The surface this antibody covers is rich in arginine and lysine, with a short helix at its centre and strands and loops around it. It belongs to a TF-B3 domain-containing protein from Saliceae.

Here is the target, which may be just one domain of that protein: MENFTKKLDSTDVQRRLTLPENCLKDFPKDHEANLKFKDEEGQVWTFRCRVSPGRSSKPALSGDWFSFVRKKGLSTGDVIVIISDKEKDVAAGEHFKIKIKKSASTHHQN

And here is the starting Fv: VH: QVQLLESGGKLVKPGGSLRLSCAASGFTFSDYDMIWIRQAPGKGLEWISYISPSGSFTIYADSLMGRFTISRDNAKNSLYLQMNSLRTEDTAVYYCARYDHFDDDDDELTEGLAHWGQGTLVTVSS VL: DIVMTQSPLSLPVTPGEPASISCRSSQSLVNSDGINYLEWYLQKPGQSPQLLIYLASNRASGVPDRFSGSGSGTDFTLKISRVEAEDAGVYYCMQALRLPFTFGGGTKVEIK

In silico complex, binder last:
């Protein structure tokens, strides 16, 4: 299993989750893919993975990402952990998990 | 031109069922969160259901008591609301709306319910 | 759910005079990014609602300069500097910080 951890910046909370180049080796390149992430409560989220052509090769997660942020009440400074199981089929898009570590200074209700 | 058009509203007896549709055009429907909002005659706006772009996440107002189901068909650019066990208090104009949020791939900076349908009237009466 | 409370419920205004509408939330609408997730909508008689203000203070496209939004945290205000006849309708605030997004009860602006 591969883990990726990111402390969310304001762009991640407002727009889409940007990921470092090659952060998960199984991420699709040069096209869009819908990837399924299961959270700790068992809810499945479908994030659209897209690599911007031109200036940057960084993948970005959109699609259900906005819904995820607004449902979970994510803020700048919160930490997400993405877990990838290399033994599962990436083309089927069902091998990711996502966990949240809330900052102690972040206000949360549910 | 972004367009949303609700249909399916009609007179239904209490206990009946009805399916509303919202036809979307002029944008990439599968990129957007969608919301159903209703307004009873002479009353305010009530949020009732929300669906994520993929359809994987849905949430409902508690007042619906599990009687309504939101769904979408991204291949047909269509949003749906299945309403069951209808009650007289469900009488309202039902709006579909697209929620816009800031995206740096977008030429326009906007956030909120900038695009609404014209609404479809559901009347629940004996 | 975040509860949104508007005042006044009804606001008669003489054309050319200012108007001010208050919205309060049961929880702060400021995220740690310093942004207030509060929107204002106008529903004119017989029409669908239209977005006026997003992120507490930004005017939506095509909204006249006489509309301005302000406030932070739990207290927000929509101001109309000089009310015109076409501004008649019901004004709603809505929070967009947490799902489910929730509306205020509305403020009916009437032109005297």
């Amino acid at each position: 299993m591969e883990n990726f951890t990111k402390k969310l910046d304001s762009t991640d909370v407002q727009r889409r989750l940007t990921l470092p180049e090659n952060c998960l080796k199984d991420f699709p390149k040069d096209h869009e893919a819908n990837l399924k992430f299961k959270d700790e409560e068992g809810q499945v989220w479908t994030f659209r993975c897209r690599v911007s052509p031109g200036r940057s090769s960084k993948p970005a997660l959109s699609g259900d990402w906005f819904s995820f942020v607004r449902k979970k009440g994510l803020s700048t400074g919160d930490v997400i952990v993405i877990i990838s199981d290399k033994e599962k089929d990436v083309a089927a898009g069902e091998h990711f998990k996502i966990k949240i570590k809330k900052s102690a200074s972040t206000h949360h209700q549910n | 031109q972004v367009q949303l058009l609700e249909s399916g509203g009609k007179l239904v007896k209490p206990g009946g069922s009805l399916r509303l549709s919202c036809a979307a055009s002029g944008f990439t429907f599968s990129d957007y969160d969608m919301i159903w909002i209703r307004q009873a005659p002479g009353k305010g706006l009530e949020w009732i259901s929300y669906i994520s772009p993929s359809g994987s996440f849905t949430i409902y107002a508690d007042s619906l008591m599990g009687r309504f189901t939101i769904s979408r068909d991204n291949a047909k650019n269509s949003l749906y609301l299945q309403m069951n066990s209808l009650r007289t208090e469900d009488t309202a104009v039902y709006y579909c709306a697209r929620y816009d949020h800031f995206d740096d791939d977008d030429d326009e900076l906007t956030e909120g319910l900038a695009h609404w349908g014209q609404g479809t009237l559901v009347t629940v009466s004996s | 759910d975040i509860v949104m409370t508007q005042s006044p419920l009804s606001l008669p205004v003489t054309p050319g005079e200012p108007a001010s509408i208050s919205c309060r939330s049961s929880q702060s609408l400021v995220n740690s990014d310093g942004i207030n997730y509060l929107e204002w909508y106008l529903q004119k008689p017989g029409q669908s609602p239209q977005l006026l203000i997003y992120l507490a203070s930004n005017r939506a496209s095509g909204v006249p300069d006489r509309f301005s939004g302000s406030g932070s945290g739990t207290d927000f205000t929509l101001k109309i500097s000089r009310v015109e006849a076409e501004d008649a309708g019901v004004y709603y605030c809505m929070q967009a910080l947490r799902l489910p997004f929730t509306f205020g009860g509305g403020t009916k602006v009437e032109i005297k």

Every structure and binding effect we discuss is computed rather than measured. Numbering runs sequentially along each chain; antibody residues carry VH or VL, and unlabelled residues are the target's.

At the outset, VH CDR-H2 lies against T46 and D64, VL CDR-L3 gathers around R70, and the acidic VH CDR-H3 reaches R15. Each trial modifies the best design so far, which we call the baseline.

Trial 1 is VL A96→D, in CDR-L3, and predicted binding seems far weaker than the baseline's. The alanine's backbone hydrogen-bonds to R70. Aspartate might look a natural partner for arginine, but it makes no lasting contact, and the VH E111 salt bridge to R70 disappears, along with hydrogen bonds to S67 and T46. The site probably cannot accommodate this carboxylate.

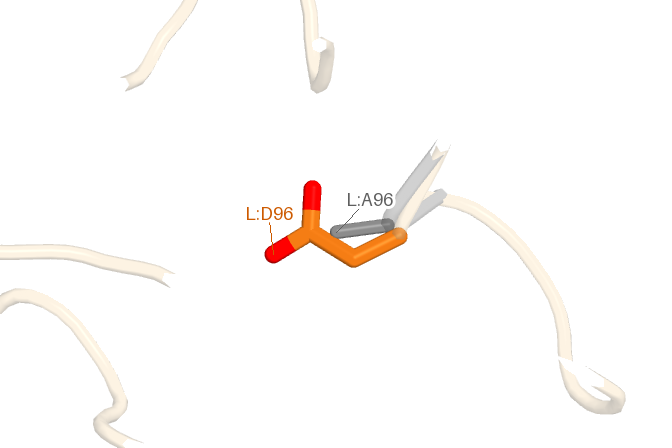
VL A96→D is overlaid on the new pose, old side chain gray and new orange, with no target residue (blue in other close-ups) near enough to draw. Each close-up shows one of several predicted models, with close polar atoms joined by dashes; some don't hold up in repeat predictions, and the text doesn't count them.

Trial 2 is VH Y50→K + VH D105→G, whose affinity is estimated to be far below the baseline's. The CDR-H2 tyrosine rests against S67 and hydrogen-bonds to it, while the CDR-H3 aspartate has no stable partner. The variant cannot be placed reliably on the target. Lysine may suit this basic surface poorly, but we cannot separate the two changes.

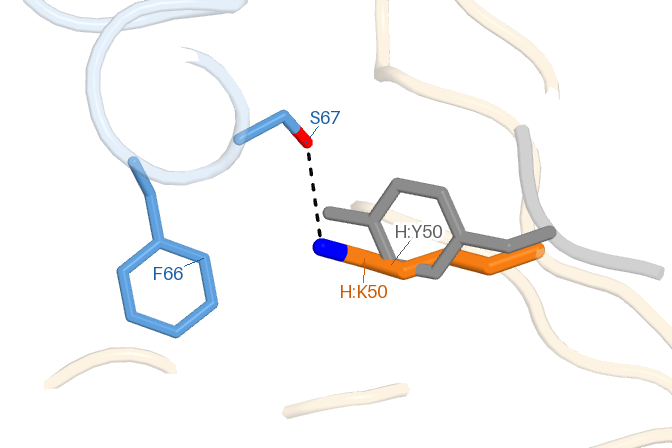
VH Y50→K is shown with F66 and S67.

In trial 3, should we adopt VH F102→L, the target is expected to be held about as tightly. This CDR-H3 side chain trades contact with R15 for Q14, and VH D104 settles against R16. The ring appears dispensable, but we keep the baseline.

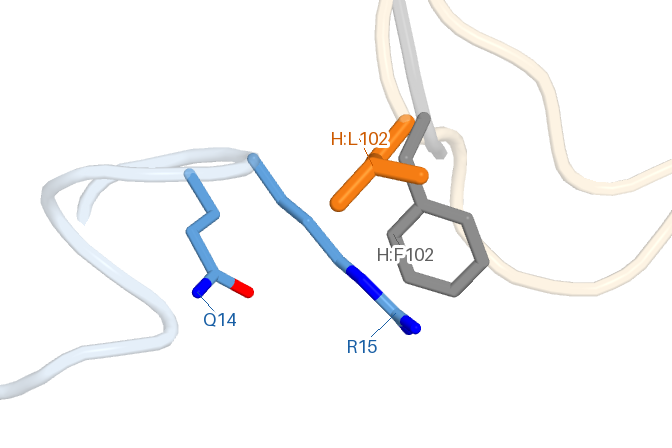
VH F102→L appears beside Q14 and R15.

With trial 4, VH P53→E, the modelled interaction is essentially undisturbed in strength. The CDR-H2 proline lies against G63 and D64; glutamate keeps G63 and adds a salt bridge to R48. However, VH D33 and VH Y50 let go of S67, perhaps cancelling the gain. Proline stays.

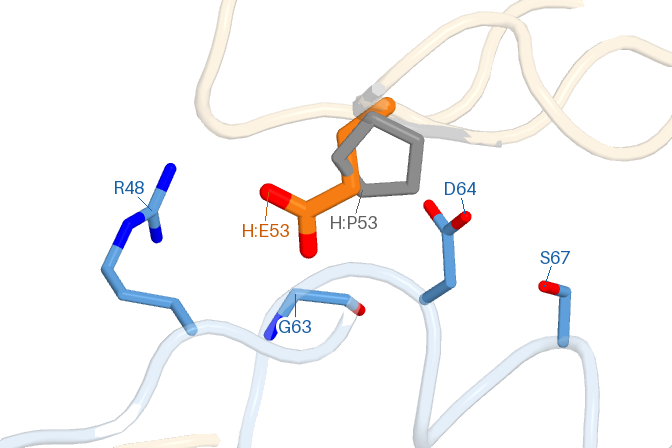
VH P53→E is shown among R48, G63, D64 and S67.

Trial 5 is VH S56→D + VH E111→L, and predicted binding seems stronger than the baseline's. In CDR-H2, aspartate preserves the serine's hydrogen bonds to Q43 and T46, meets V44 and forms a salt bridge with K36, though it sits near the like-charged D64. In CDR-H3, leucine gives up the glutamate's salt bridge to R70 and finds no regular partner. Either change could be responsible, and both enter the new baseline.

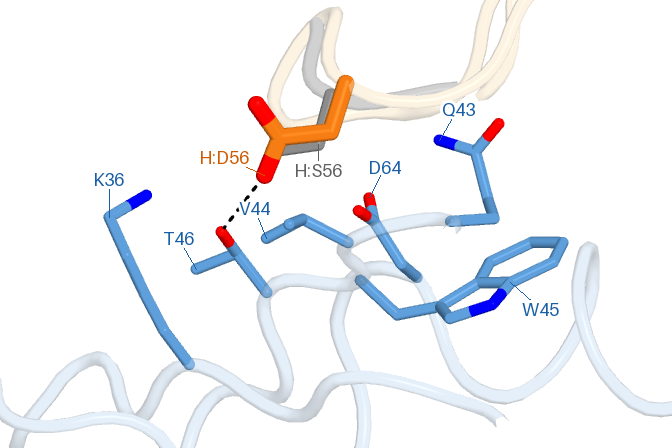
VH S56→D is shown with K36, Q43, V44, T46 and D64.

For trial 6, VH S52→L + VH D56→Y, affinity is estimated to be far lower than the baseline's. The serine hydrogen-bonds to D64, and the aspartate pairs with K36. With both replaced, no trustworthy bound structure emerges. Plausibly, this closely fitted part of CDR-H2 cannot take the combined bulk.

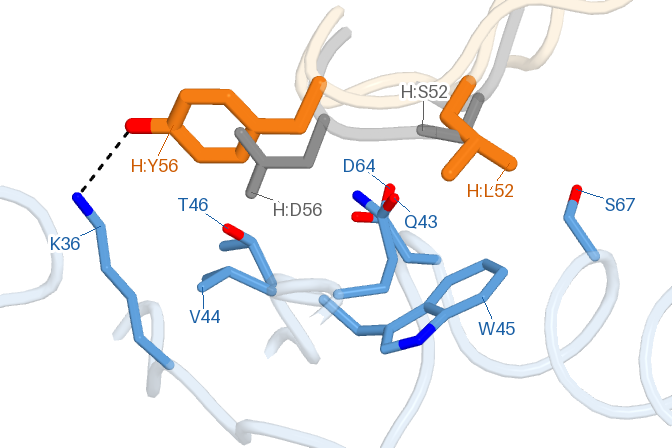
VH S52→L + VH D56→Y appears with target residues including K36, T46, D64 and S67.

If we take VH D107→E, in trial 7, the predicted grip stays about the same. The CDR-H3 aspartate has no persistent contact, and the longer glutamate only grazes R15. The extra reach seems to offer little, and we leave it out.

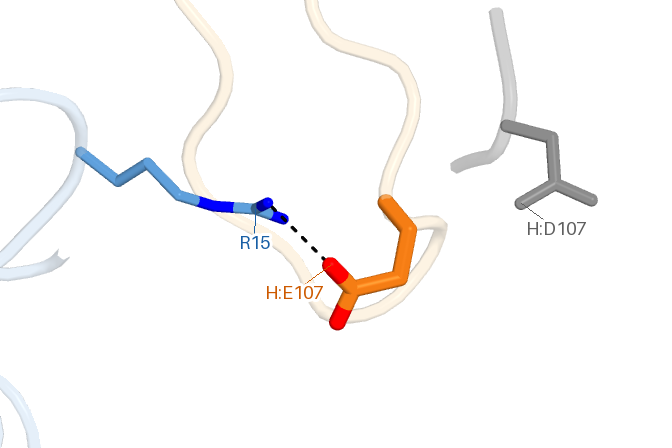
VH D107→E is shown near R15, with the old binder overlaid on the new pose.

Trial 8, VH D104→G, leaves the computed strength of the interaction much as it is. In the baseline, this CDR-H3 aspartate forms a salt bridge with R16, whereas glycine merely brushes R15 and R16. That bridge may be worth little, as often happens when water competes for the charges. The baseline stands.

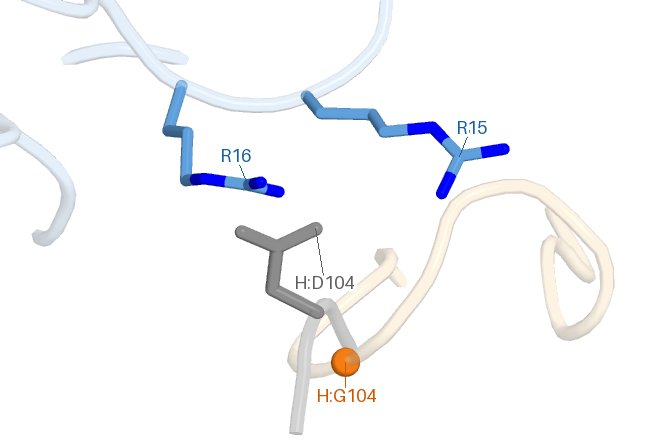
VH D104→G appears beside R15 and R16.

Trial 9 is VH D56→G, and predicted binding seems level with the baseline. Glycine retains the backbone hydrogen bond to Q43 but loses K36, V44 and T46. Relief from repulsion by D64 may compensate, or the aspartate may contribute less than its contacts suggest. We keep it, without crediting it alone for trial 5.

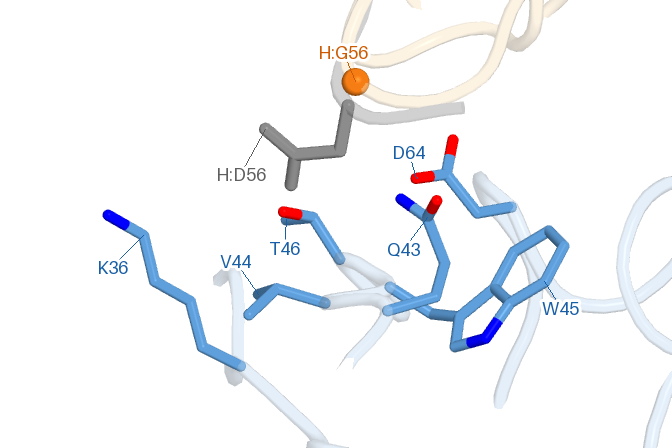
VH D56→G is shown with K36, Q43, V44, T46 and D64.

Trial 10 combines VH S54→A + VL L97→H, and estimated affinity falls far below the baseline's. In CDR-H2, alanine still touches T46 and keeps the backbone hydrogen bond to D64, but the hydroxyl's bond to D64 is gone. In CDR-L3, histidine skims R70 just as leucine does. The missing hydroxyl is a reasonable suspect, although no trial isolates it.

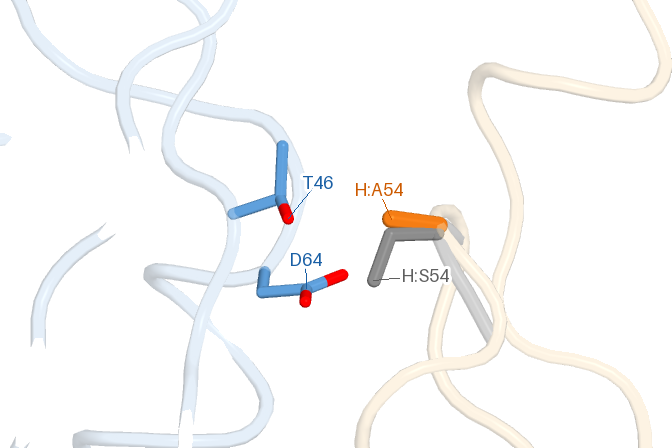
VH S54→A appears with T46 and D64.

Should we adopt trial 11, VH I59→D + VL D33→Y, the target is predicted to be held far more weakly. The new CDR-H2 aspartate turns a glancing contact with K71 into a salt bridge, and the CDR-L1 tyrosine keeps its predecessor's contact with T76. Meanwhile, S67 loses its hydrogen bond from VH Y50 and its packing with VL L99. Disturbance around that helix may outweigh the new charge pair.

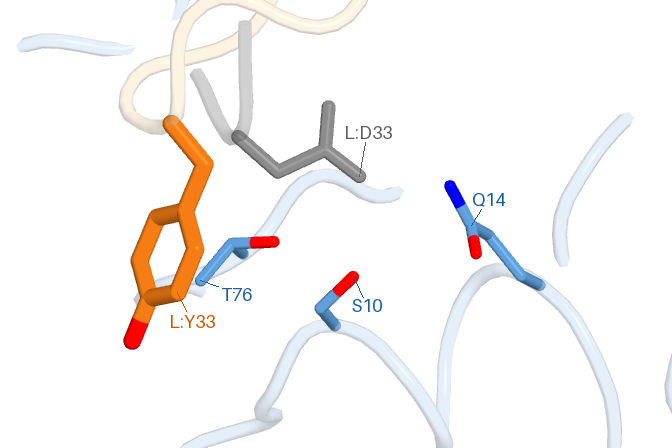
VL D33→Y is shown with S10, Q14 and T76.

In trial 12, with VH D33→Y + VH F102→W, the modelled interaction is severely undermined. The CDR-H1 aspartate hydrogen-bonds to S67, which tyrosine hardly contacts. Tryptophan lies against Q14 and R15 as phenylalanine does, and VL gains contacts with Q14. Suspicion falls on the lost S67 bond, though the larger CDR-H3 ring could also matter.

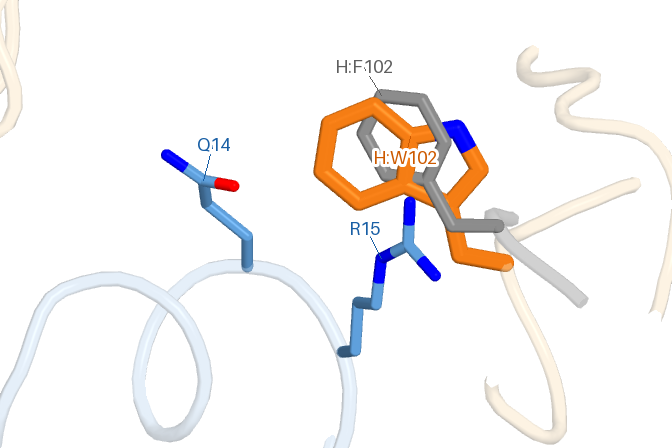
VH F102→W appears beside Q14 and R15.

Trial 13 is VH F102→S, and predicted binding seems stronger than the baseline's. Serine gives up the ring's packing against Q14 and R15, only grazing the latter, but its neighbours shift partners. VH D103 now leans on R15, the VH D104 backbone hydrogen-bonds to R15, and VH D105 takes over the R16 salt bridge from VH D104. A small polar residue may let this acidic loop settle against the arginines, which would fit leucine bringing no gain. Serine joins the baseline.

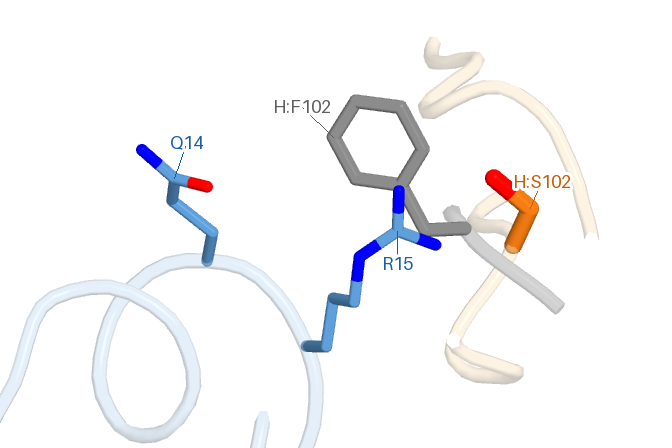
VH F102→S is shown with Q14 and R15.

For trial 14, VH E108→P + VL A96→S, affinity is estimated to be close to the baseline's. In CDR-H3, glutamate and proline both just brush R15. In CDR-L3, serine preserves the backbone hydrogen bond to R70 that aspartate loses, suggesting that a small neutral residue fits. Neither change is kept.

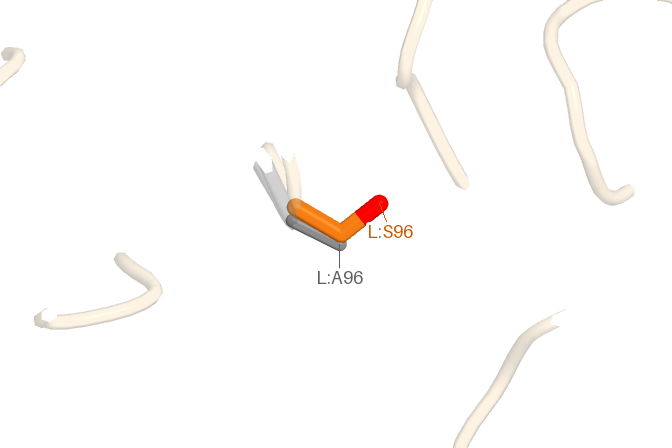
VL A96→S is shown with no target residue near enough to draw.

Our best design, then, comes from trial 13. It carries VH S56→D + VH F102→S + VH E111→L, has a confidently modelled interface, and is predicted to bind far better than the start.

Here is its sequence: VH: QVQLLESGGKLVKPGGSLRLSCAASGFTFSDYDMIWIRQAPGKGLEWISYISPSGDFTIYADSLMGRFTISRDNAKNSLYLQMNSLRTEDTAVYYCARYDHSDDDDDELTLGLAHWGQGTLVTVSS VL: DIVMTQSPLSLPVTPGEPASISCRSSQSLVNSDGINYLEWYLQKPGQSPQLLIYLASNRASGVPDRFSGSGSGTDFTLKISRVEAEDAGVYYCMQALRLPFTFGGGTKVEIK

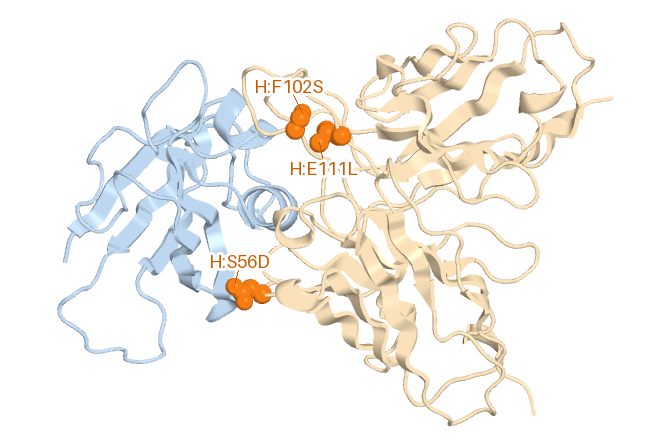
The whole complex shows the target in pale blue, the antibody in pale orange and the changed side chains as orange spheres.

So what does this target want? The predictions favor keeping the small hydroxyl side chains of VH S52 and VH S54 at D64, with VH D33 and VH Y50 at S67, although that evidence comes from paired changes. Around F66, R70 and K71, the best model uses aromatic and aliphatic packing from VH F57, VH Y99, VH L111, VL L99 and VL F101. The predictions also favor a small neutral residue at VL 96 and a small polar one at VH 102, with the neighbouring aspartates meeting R15, R16 and R55. VH 56 accepts aspartate or glycine.

They argue against crowding CDR-H2, putting an acid at VL 96, or giving up contacts at S67 for a new salt bridge. Even on this basic surface, another negative charge does not guarantee better predicted binding.